The target was a DUF1652 domain-containing protein from Pseudomonas, possibly just one domain of it: MTLTTGDISRLFEIYMPAYACEASRMADGTVTLQFINKANRDVVTLPSLPTVQLSSAPAIKKLSKSLNEEFAVAIARRGVGA

The starting binder was an antibody Fv, numbered sequentially along each chain: VH: QVQLVQSGAEVKKPGSSVKVSCKASGGIIIVPNIHWVRQAPGQGLEWMGEIRPLYRTTDYNQRFKGRVTITADESTSTAYMELSSLRSEDTAVYYCARRFVFIIGGPLGIWGQGTLVTVSS VL: DIVMTQTPLSLSVTPGQPASISCRSSQSLLDSNGNTLLHWYLQKPGQSPQLLIYEVSNRDSGVPDRFSGSGSGTDFTLKISRVEAEDVGVYYCMQSIQAPYTFGQGTKLEIK

Predicted complex (target, then binder):
């Protein structure tokens, strides 16, 4: 089963509801993800990801959990300073 | 809160290998880049390499001439650094440290406690 | 490899007085996105390094405002407006614009 970029974006938005997500497929078959924080409009771009972590809903759920943790750490470091 | 907890001190003979572990507690190791930095006694800090688990890539300081191998095990949230063909000059404290993947070239914000590796005959 | 040169290599400072540490890189640390990838760390006696300042001038969480960073291109400065006893240790600048990432030689700060 091959997910479209629309499927990928939608799944990330389900698991990460604080963010909008845009997924774009690159010429080399990798996927670029752009996350937009709905509260403050900050944008985080993850360029050219290998598709193995984006191949299924369970894979995206697992990655979303790790990304939520990393975004929380990044916000805590910058948000305290901002 | 995320901590990086490293394996204990080791004493090794020249020509052998050492594998130091770095376990992330309170977090998942898929996204953060894990770096290894060493410090010989009384000396400064020397970057050895990094692993980028999200991208499944590694990058090494070429001065180690292929003697260093960095790996990660997502199931145990543990990164490893193996240094082979040990010499007395490799006696050092070895640190793991992490940065945020989405800040390319970002700082090493969280450091392990360090692992002393002593290489002596 | 990018060479990072710190001056001075040691400082002895009376408590309450300012301190200034210089770091020069052998090439520009400005990336294509307009970020300058120069960071400062403090290693207190017997401890792991800890991040103080990232990207020239941004204090890490919990770092007192008496620490400040400045500079651009190849020339950078860490300032401590009023040195306290807890500030003793070795200060390192680091570049992360290209591998191998490299540190300055370190500046040892002592209280006299």
């Amino acid at each position: 089963m091959t997910l479209t970029t629309g499927d990928i974006s939608r799944l990330f938005e389900i698991y990460m509801p604080a963010y909008a997500c845009e997924a774009s497929r690159m010429a080399d078959g990798t996927v670029t993800l752009q996350f937009i924080n709905k509260a403050n409009r900050d944008v985080v771009t993850l360029p050219s990801l290998p598709t193995v972590q984006l191949s299924s809903a369970p894979a995206i759920k697992k990655l979303s959990k790790s990304l939520n943790e990393e975004f929380a750490v990044a916000i805590a470091r910058r948000g305290v300073g901002a | 809160q995320v901590q990086l907890v490293q394996s204990g001190a080791e004493v090794k003979k020249p020509g052998s290998s050492v594998k130091v572990s770095c376990k992330a507690s309170g977090g998942i190791i898929i996204v953060p880049n894990i770096h290894w930095v060493r410090q010989a006694p009384g000396q400064g800090l020397e970057w050895m390499g990094e692993i980028r688990p999200l991208y499944r890539t590694t990058d090494y300081n070429q001065r180690f001439k292929g003697r260093v191998t960095i790996t990660a095990d997502e199931s145990t949230s543990t990164a490893y650094m193996e240094l082979s063909s040990l010499r007395s000059e490799d006696t050092a404290v070895y640190y793991c440290a992490r940065r945020f993947v989405f800040i390319i070239g970002g700082p090493l914000g969280i450091w392990g406690q360090g692992t002393l590796v002593t290489v002596s005959s | 490899d990018i060479v990072m040169t710190q001056t001075p290599l040691s400082l002895s400072v009376t408590p309450g007085q300012p301190a200034s540490i210089s770091c020069r890189s052998s090439q520009s640390l400005l990336d294509s996105n307009g970020n300058t990838l120069l960071h400062w760390y403090l290693q207190k006696p017997g401890q792991s390094p800890q991040l103080l300042i990232y990207e020239v001038s941004n204090r890490d969480s919990g770092v007192p405002d008496r620490f400040s960073g400045s500079g651009s291109g190849t020339d950078f400065t860490l300032k401590i407006s009023r040195v306290e006893a807890e500030d003793v240790g070795v200060y390192y600048c680091m570049q992360s614009i290209q591998a191998p990432y490299t540190f300055g030689q370190g500046t040892k700060l002592e209280i006299k």

The site combined a target strand and loop, carrying V44, P47 and L49, with a helical surface where L63, L67, F71 and V73 lay among charged side chains. All three heavy-chain CDRs reached it. Heavy-chain R98 formed a salt bridge with target E70, and light-chain D60 another with target R77. Every structure and outcome here was computed, and none was confirmed by experiment.

## Round 1: F102P

Heavy-chain F102P, in CDR-H3, scored far below the starting design, which remained the parent. The phenylalanine had rested against target V44, E70, F71 and A74, spanning strand and helix. The proline variant could not be placed reliably, but losing the ring and constraining the loop were both plausible causes.

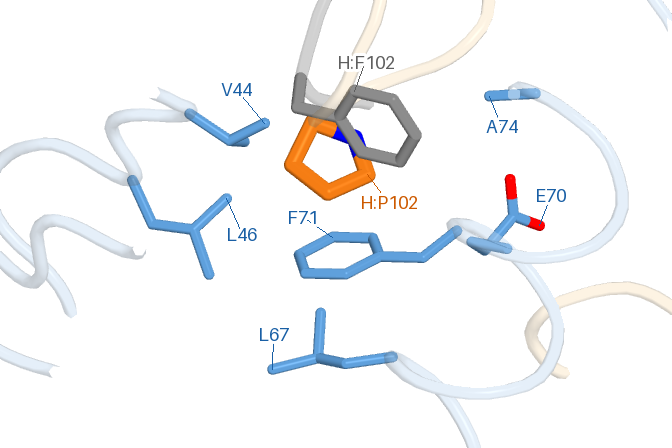
Heavy-chain F102P near target V44, F71 and A74, with the old side chain gray, the new one orange and target residues blue. Throughout, dashed lines are the polar contacts of just the one model drawn; a bond that most other predictions lack is treated as absent in the text.

## Round 2: G109F

Predicted affinity was much higher with heavy-chain G109F, in CDR-H3, and this variant became the parent. Glycine had offered only a backbone hydrogen bond to target R77, whereas the ring lay against V73 and R77, probably burying nonpolar surface. Nearby contacts shifted too: heavy-chain F100 and V101 engaged target E70, while heavy-chain P32 drew away from it.

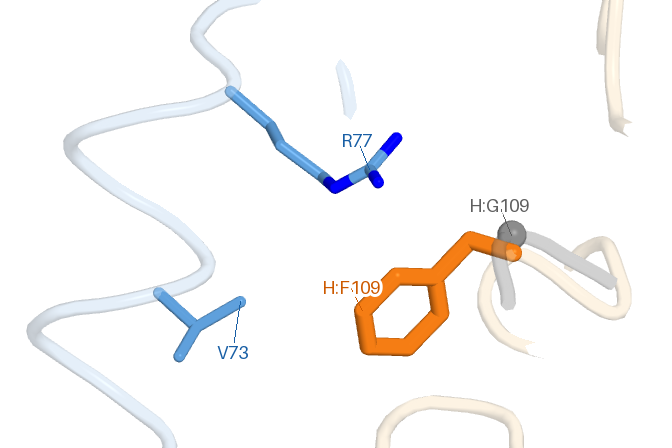
Heavy-chain G109F beside target V73 and R77.

## Round 3: L54Y

Heavy-chain L54Y, in CDR-H2, was predicted to destabilize the complex severely and was dropped. Leucine had nestled among target L49, Q53 and L63, with a backbone hydrogen bond to Q53. No dependable pose emerged for tyrosine, whose long, hydroxyl-tipped ring may not have fitted there.

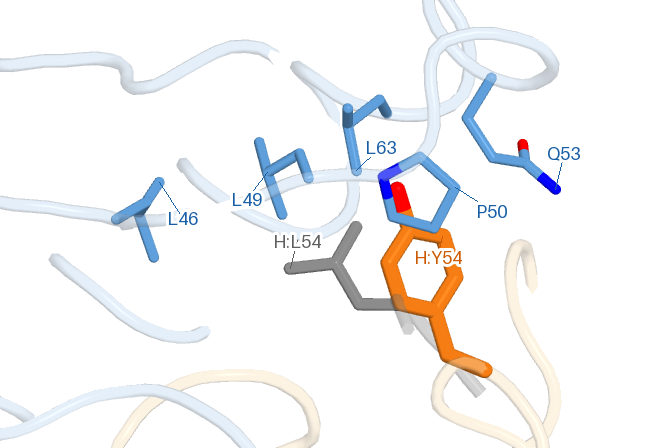
Heavy-chain L54Y among target L49, Q53 and L63.

## Round 4: L54H

Heavy-chain L54H also scored far below the parent, so leucine stayed. Again the binding geometry was uncertain. Both substitutions put a flat, more polar side chain in its place, suggesting that target L49 and L63 preferred a branched aliphatic partner.

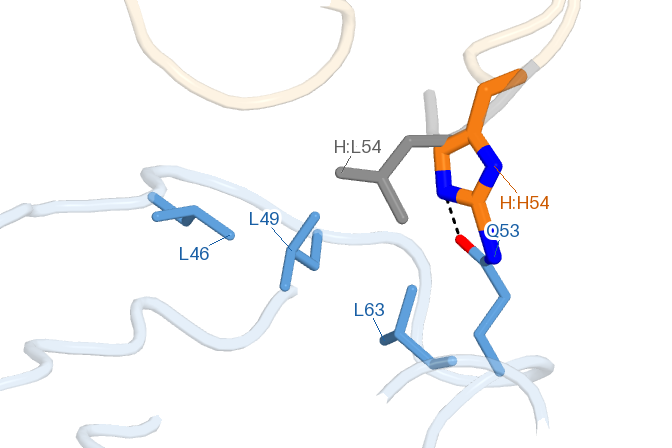
Heavy-chain L54H with target L46, L49, Q53 and L63.

## Round 5: F109A

Heavy-chain F109A was expected to reduce affinity sharply and was not kept. Alanine made a backbone hydrogen bond to target R77, as glycine had, but gave up the ring's contacts with V73 and R77. A methyl group was apparently too short to cover that surface.

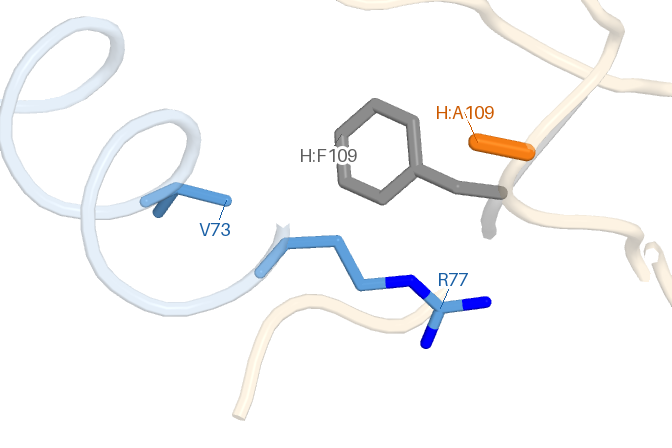
Heavy-chain F109A next to target V73 and R77.

## Round 6: P32M

Heavy-chain P32M, in CDR-H1, scored above the parent and was carried forward with G109F. Proline and methionine each only grazed target E70. Heavy-chain E74 lost a salt bridge to target K62, and heavy-chain V101 its backbone hydrogen bond to target E70, so the contacts did not explain the gain.

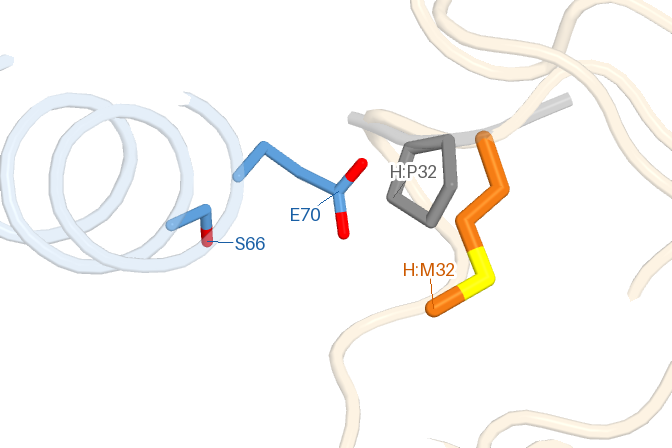
Heavy-chain P32M near target S66 and E70.

## Round 7: F109P

With heavy-chain F109P, predicted affinity was far lower, and the parent stood. Phenylalanine had leaned on target R77, which proline scarcely reached. Proline also lacks a backbone NH, though the alanine result suggested that removing the ring was damaging enough.

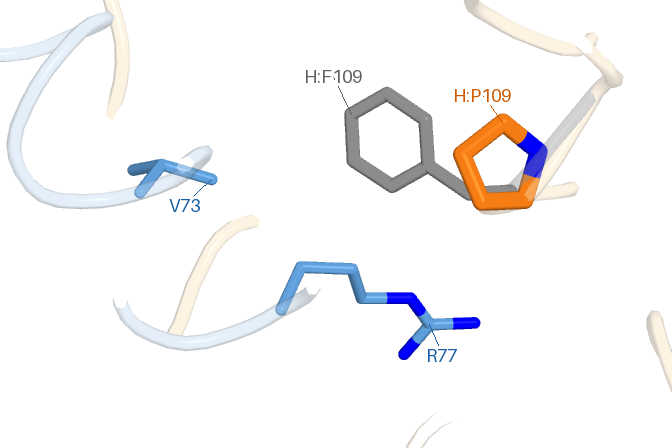
Heavy-chain F109P alongside target V73 and R77.

## Round 8: I28R

Heavy-chain I28R, in CDR-H1, was expected to enhance affinity and joined the parent. Either side chain touched target S66. Elsewhere, heavy-chain F100 and I103 gained contact with target R78, and heavy-chain I30 replaced L54 against target Q53. The benefit may have been indirect, since the arginine itself formed no salt bridge.

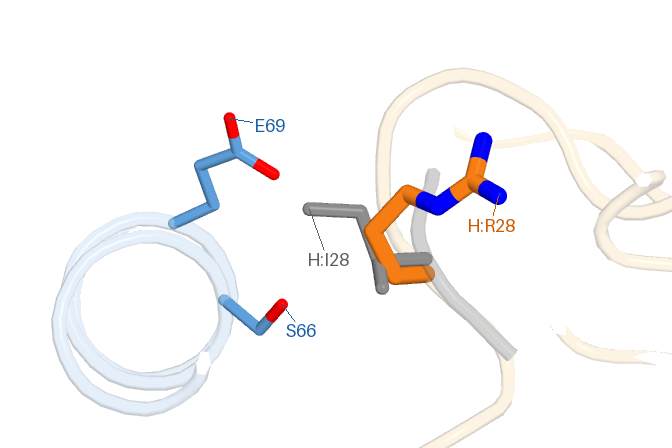
Heavy-chain I28R near target S66 and E69.

## Round 9: G27T

Heavy-chain G27T, in CDR-H1, scored about level with the parent and was not adopted. Threonine met target E70, where glycine had merely brushed E69. However, heavy-chain R28 left target S66 and heavy-chain F100 left target R78, so gains and losses may have cancelled.

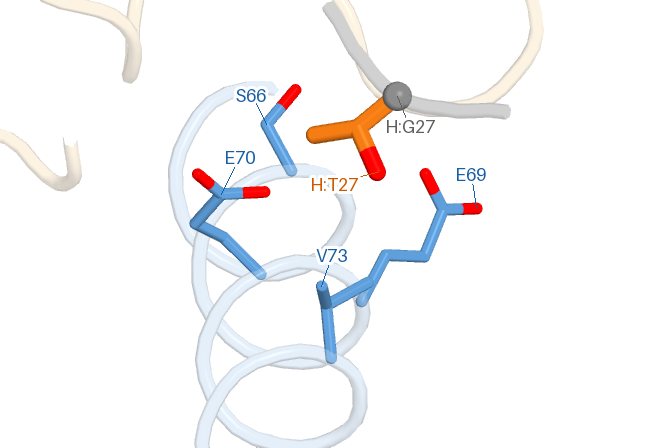
Heavy-chain G27T with target S66, E69 and E70.

## Round 10: F100S

Predicted affinity was lower for heavy-chain F100S, in CDR-H3, and phenylalanine was retained. Its ring had stretched across target E70, V73, A74 and R78. Serine hydrogen-bonded to E70, and heavy-chain V101 and F102 picked up target L46, but this apparently could not replace the broad aromatic contact.

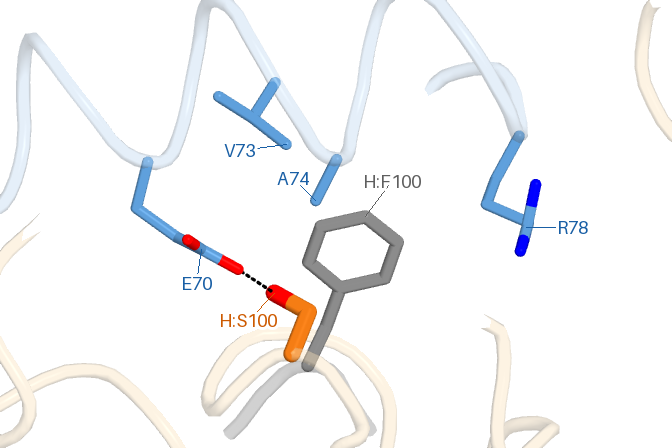
Heavy-chain F100S beside target E70, V73, A74 and R78.

## Round 11: F109N

Heavy-chain F109N was predicted to destabilize the complex greatly and was set aside. Phenylalanine had covered target V73 and R77 while its backbone hydrogen-bonded to R77. Asparagine only skimmed R77, and heavy-chain F100 and I103 lost hold of target R78. Like glycine, alanine and proline, it probably offered too little nonpolar surface.

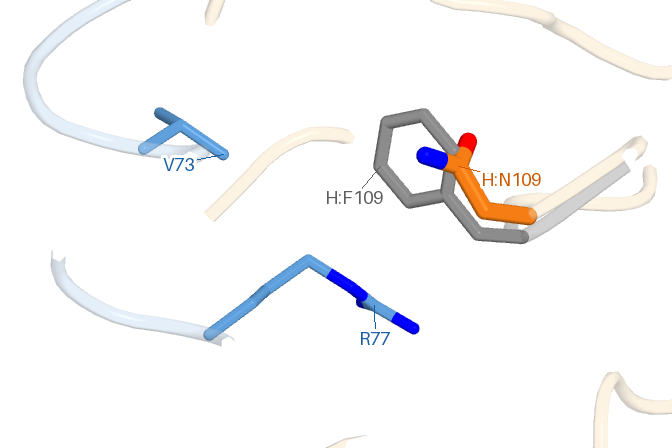
Heavy-chain F109N near target V73 and R77.

## Round 12: R56S

Heavy-chain R56S, in CDR-H2, left predicted affinity essentially unchanged, and the parent stayed. Arginine had lain against target V52, while serine found no lasting partner. That contact therefore seemed to contribute little.

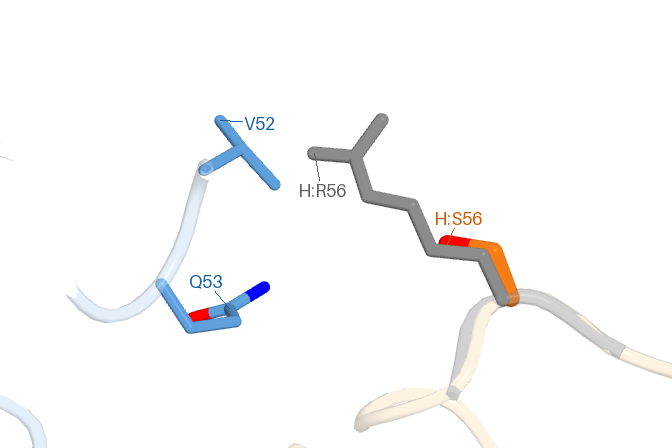
Heavy-chain R56S beside target V52 and Q53.

## Round 13: I103E

Heavy-chain I103E, in CDR-H3, scored on a par with the parent and was not carried forward. Isoleucine's packing against target R78 gave way to a salt bridge. Arginine has both a hydrocarbon stem and a charged tip, which may explain why either partner served. Contacts lost elsewhere, including heavy-chain L54 with target L46, could also have offset the new charge pair.

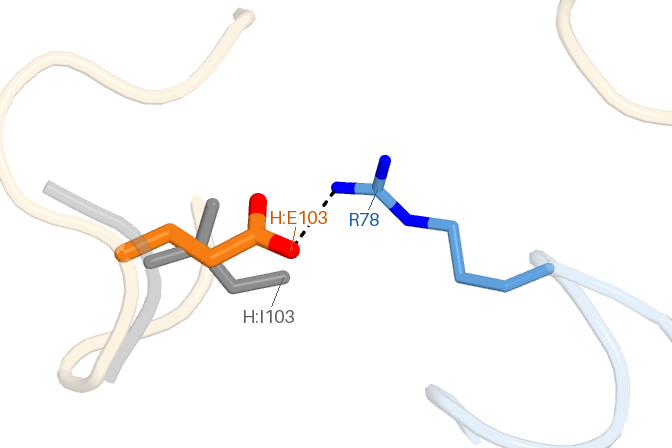
Heavy-chain I103E with target R78.

## Round 14: V31I

Heavy-chain V31I, in CDR-H1, was expected to have little effect on affinity, so valine remained. Valine had contacted target S66, L67 and E70; isoleucine kept S66 and E70 but not L67. The extra carbon seemed to be tolerated without adding anything useful.

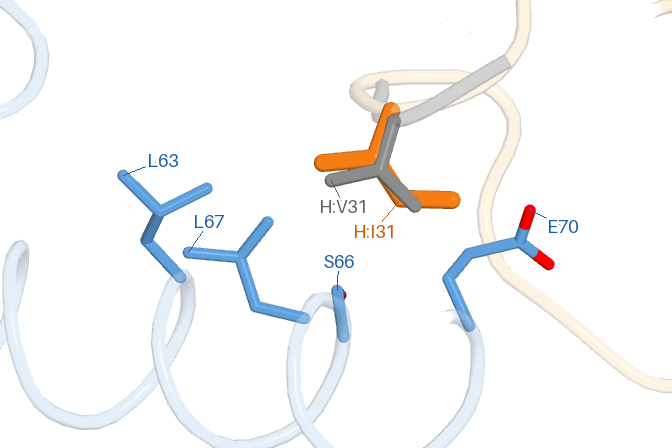
Heavy-chain V31I among target S66, L67 and E70.

## Round 15: V31Y

Predicted affinity was much lower with heavy-chain V31Y, which was discarded. The variant gave no trustworthy arrangement from which to read contacts. Valine had sat directly against the target helix, so a position that accepted isoleucine probably lacked room for tyrosine.

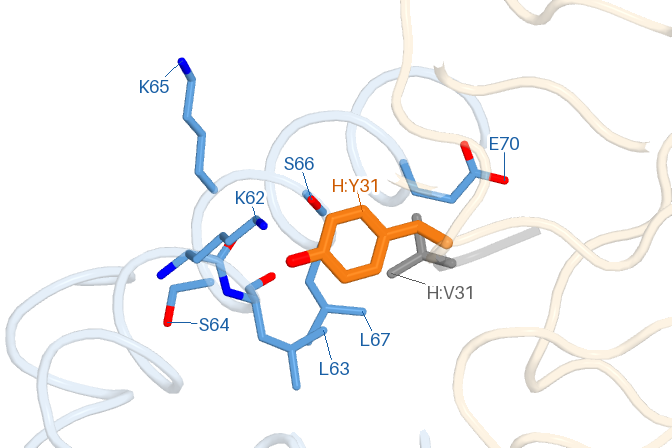
Heavy-chain V31Y laid onto the parent's pose, near target L63, S66, L67 and E70.

## Round 16: Y55E

Heavy-chain Y55E, in CDR-H2, scored far below the parent and was rejected. Tyrosine had hydrogen-bonded to the backbone of target P47 and rested on P47 and L49. Glutamate hardly engaged that loop, and its charge was probably a poor match for the nonpolar surface.

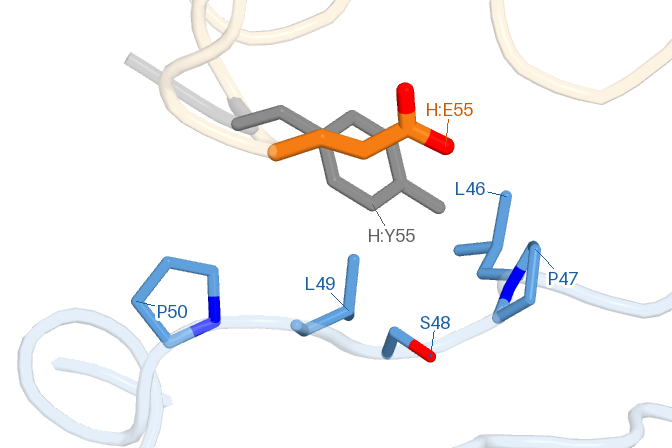
Heavy-chain Y55E beside target P47, L49 and P50.

## What the predictions favored

The best design carried heavy-chain I28R/P32M/G109F and scored far above the start, with a confidently modelled interface: VH: QVQLVQSGAEVKKPGSSVKVSCKASGGRIIVMNIHWVRQAPGQGLEWMGEIRPLYRTTDYNQRFKGRVTITADESTSTAYMELSSLRSEDTAVYYCARRFVFIIGGPLFIWGQGTLVTVSS VL: DIVMTQTPLSLSVTPGQPASISCRSSQSLLDSNGNTLLHWYLQKPGQSPQLLIYEVSNRDSGVPDRFSGSGSGTDFTLKISRVEAEDVGVYYCMQSIQAPYTFGQGTKLEIK

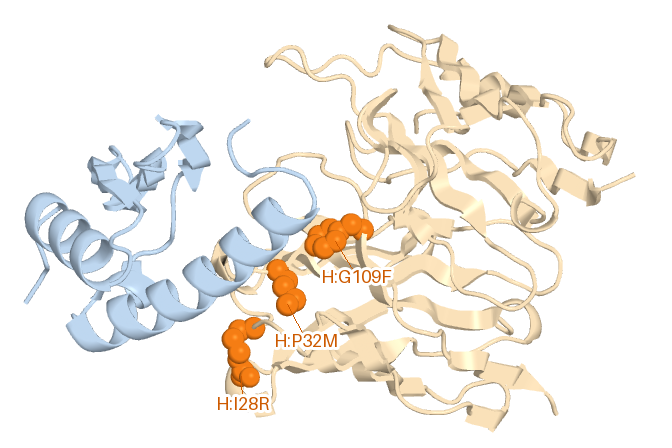
The final complex, with the target pale blue, the binder pale orange and side chains that differ from the start as orange spheres.

Along the target helix, the predictions favored large aromatic side chains in CDR-H3: heavy-chain F109 over target V73 and R77, heavy-chain F102 between target V44 and F71 and, with a smaller effect, heavy-chain F100. Around target L49, they favored aliphatic heavy-chain L54 and the ring and hydroxyl of heavy-chain Y55. In heavy-chain CDR-H1, position 31 suited valine or isoleucine, while R28 and M32 helped for less clear reasons.

Salt bridges joined heavy-chain R98 to target E70, light-chain D60 to target R77 and light-chain E55 to target R78, but no edit tested them. Heavy-chain positions 27, 56 and 103 each tolerated the one alternative tried. The heavy-chain changes to avoid were small or polar replacements for the CDR-H3 phenylalanines, proline at 102 or 109, polar rings at 31 or 54, and an acidic side chain at 55.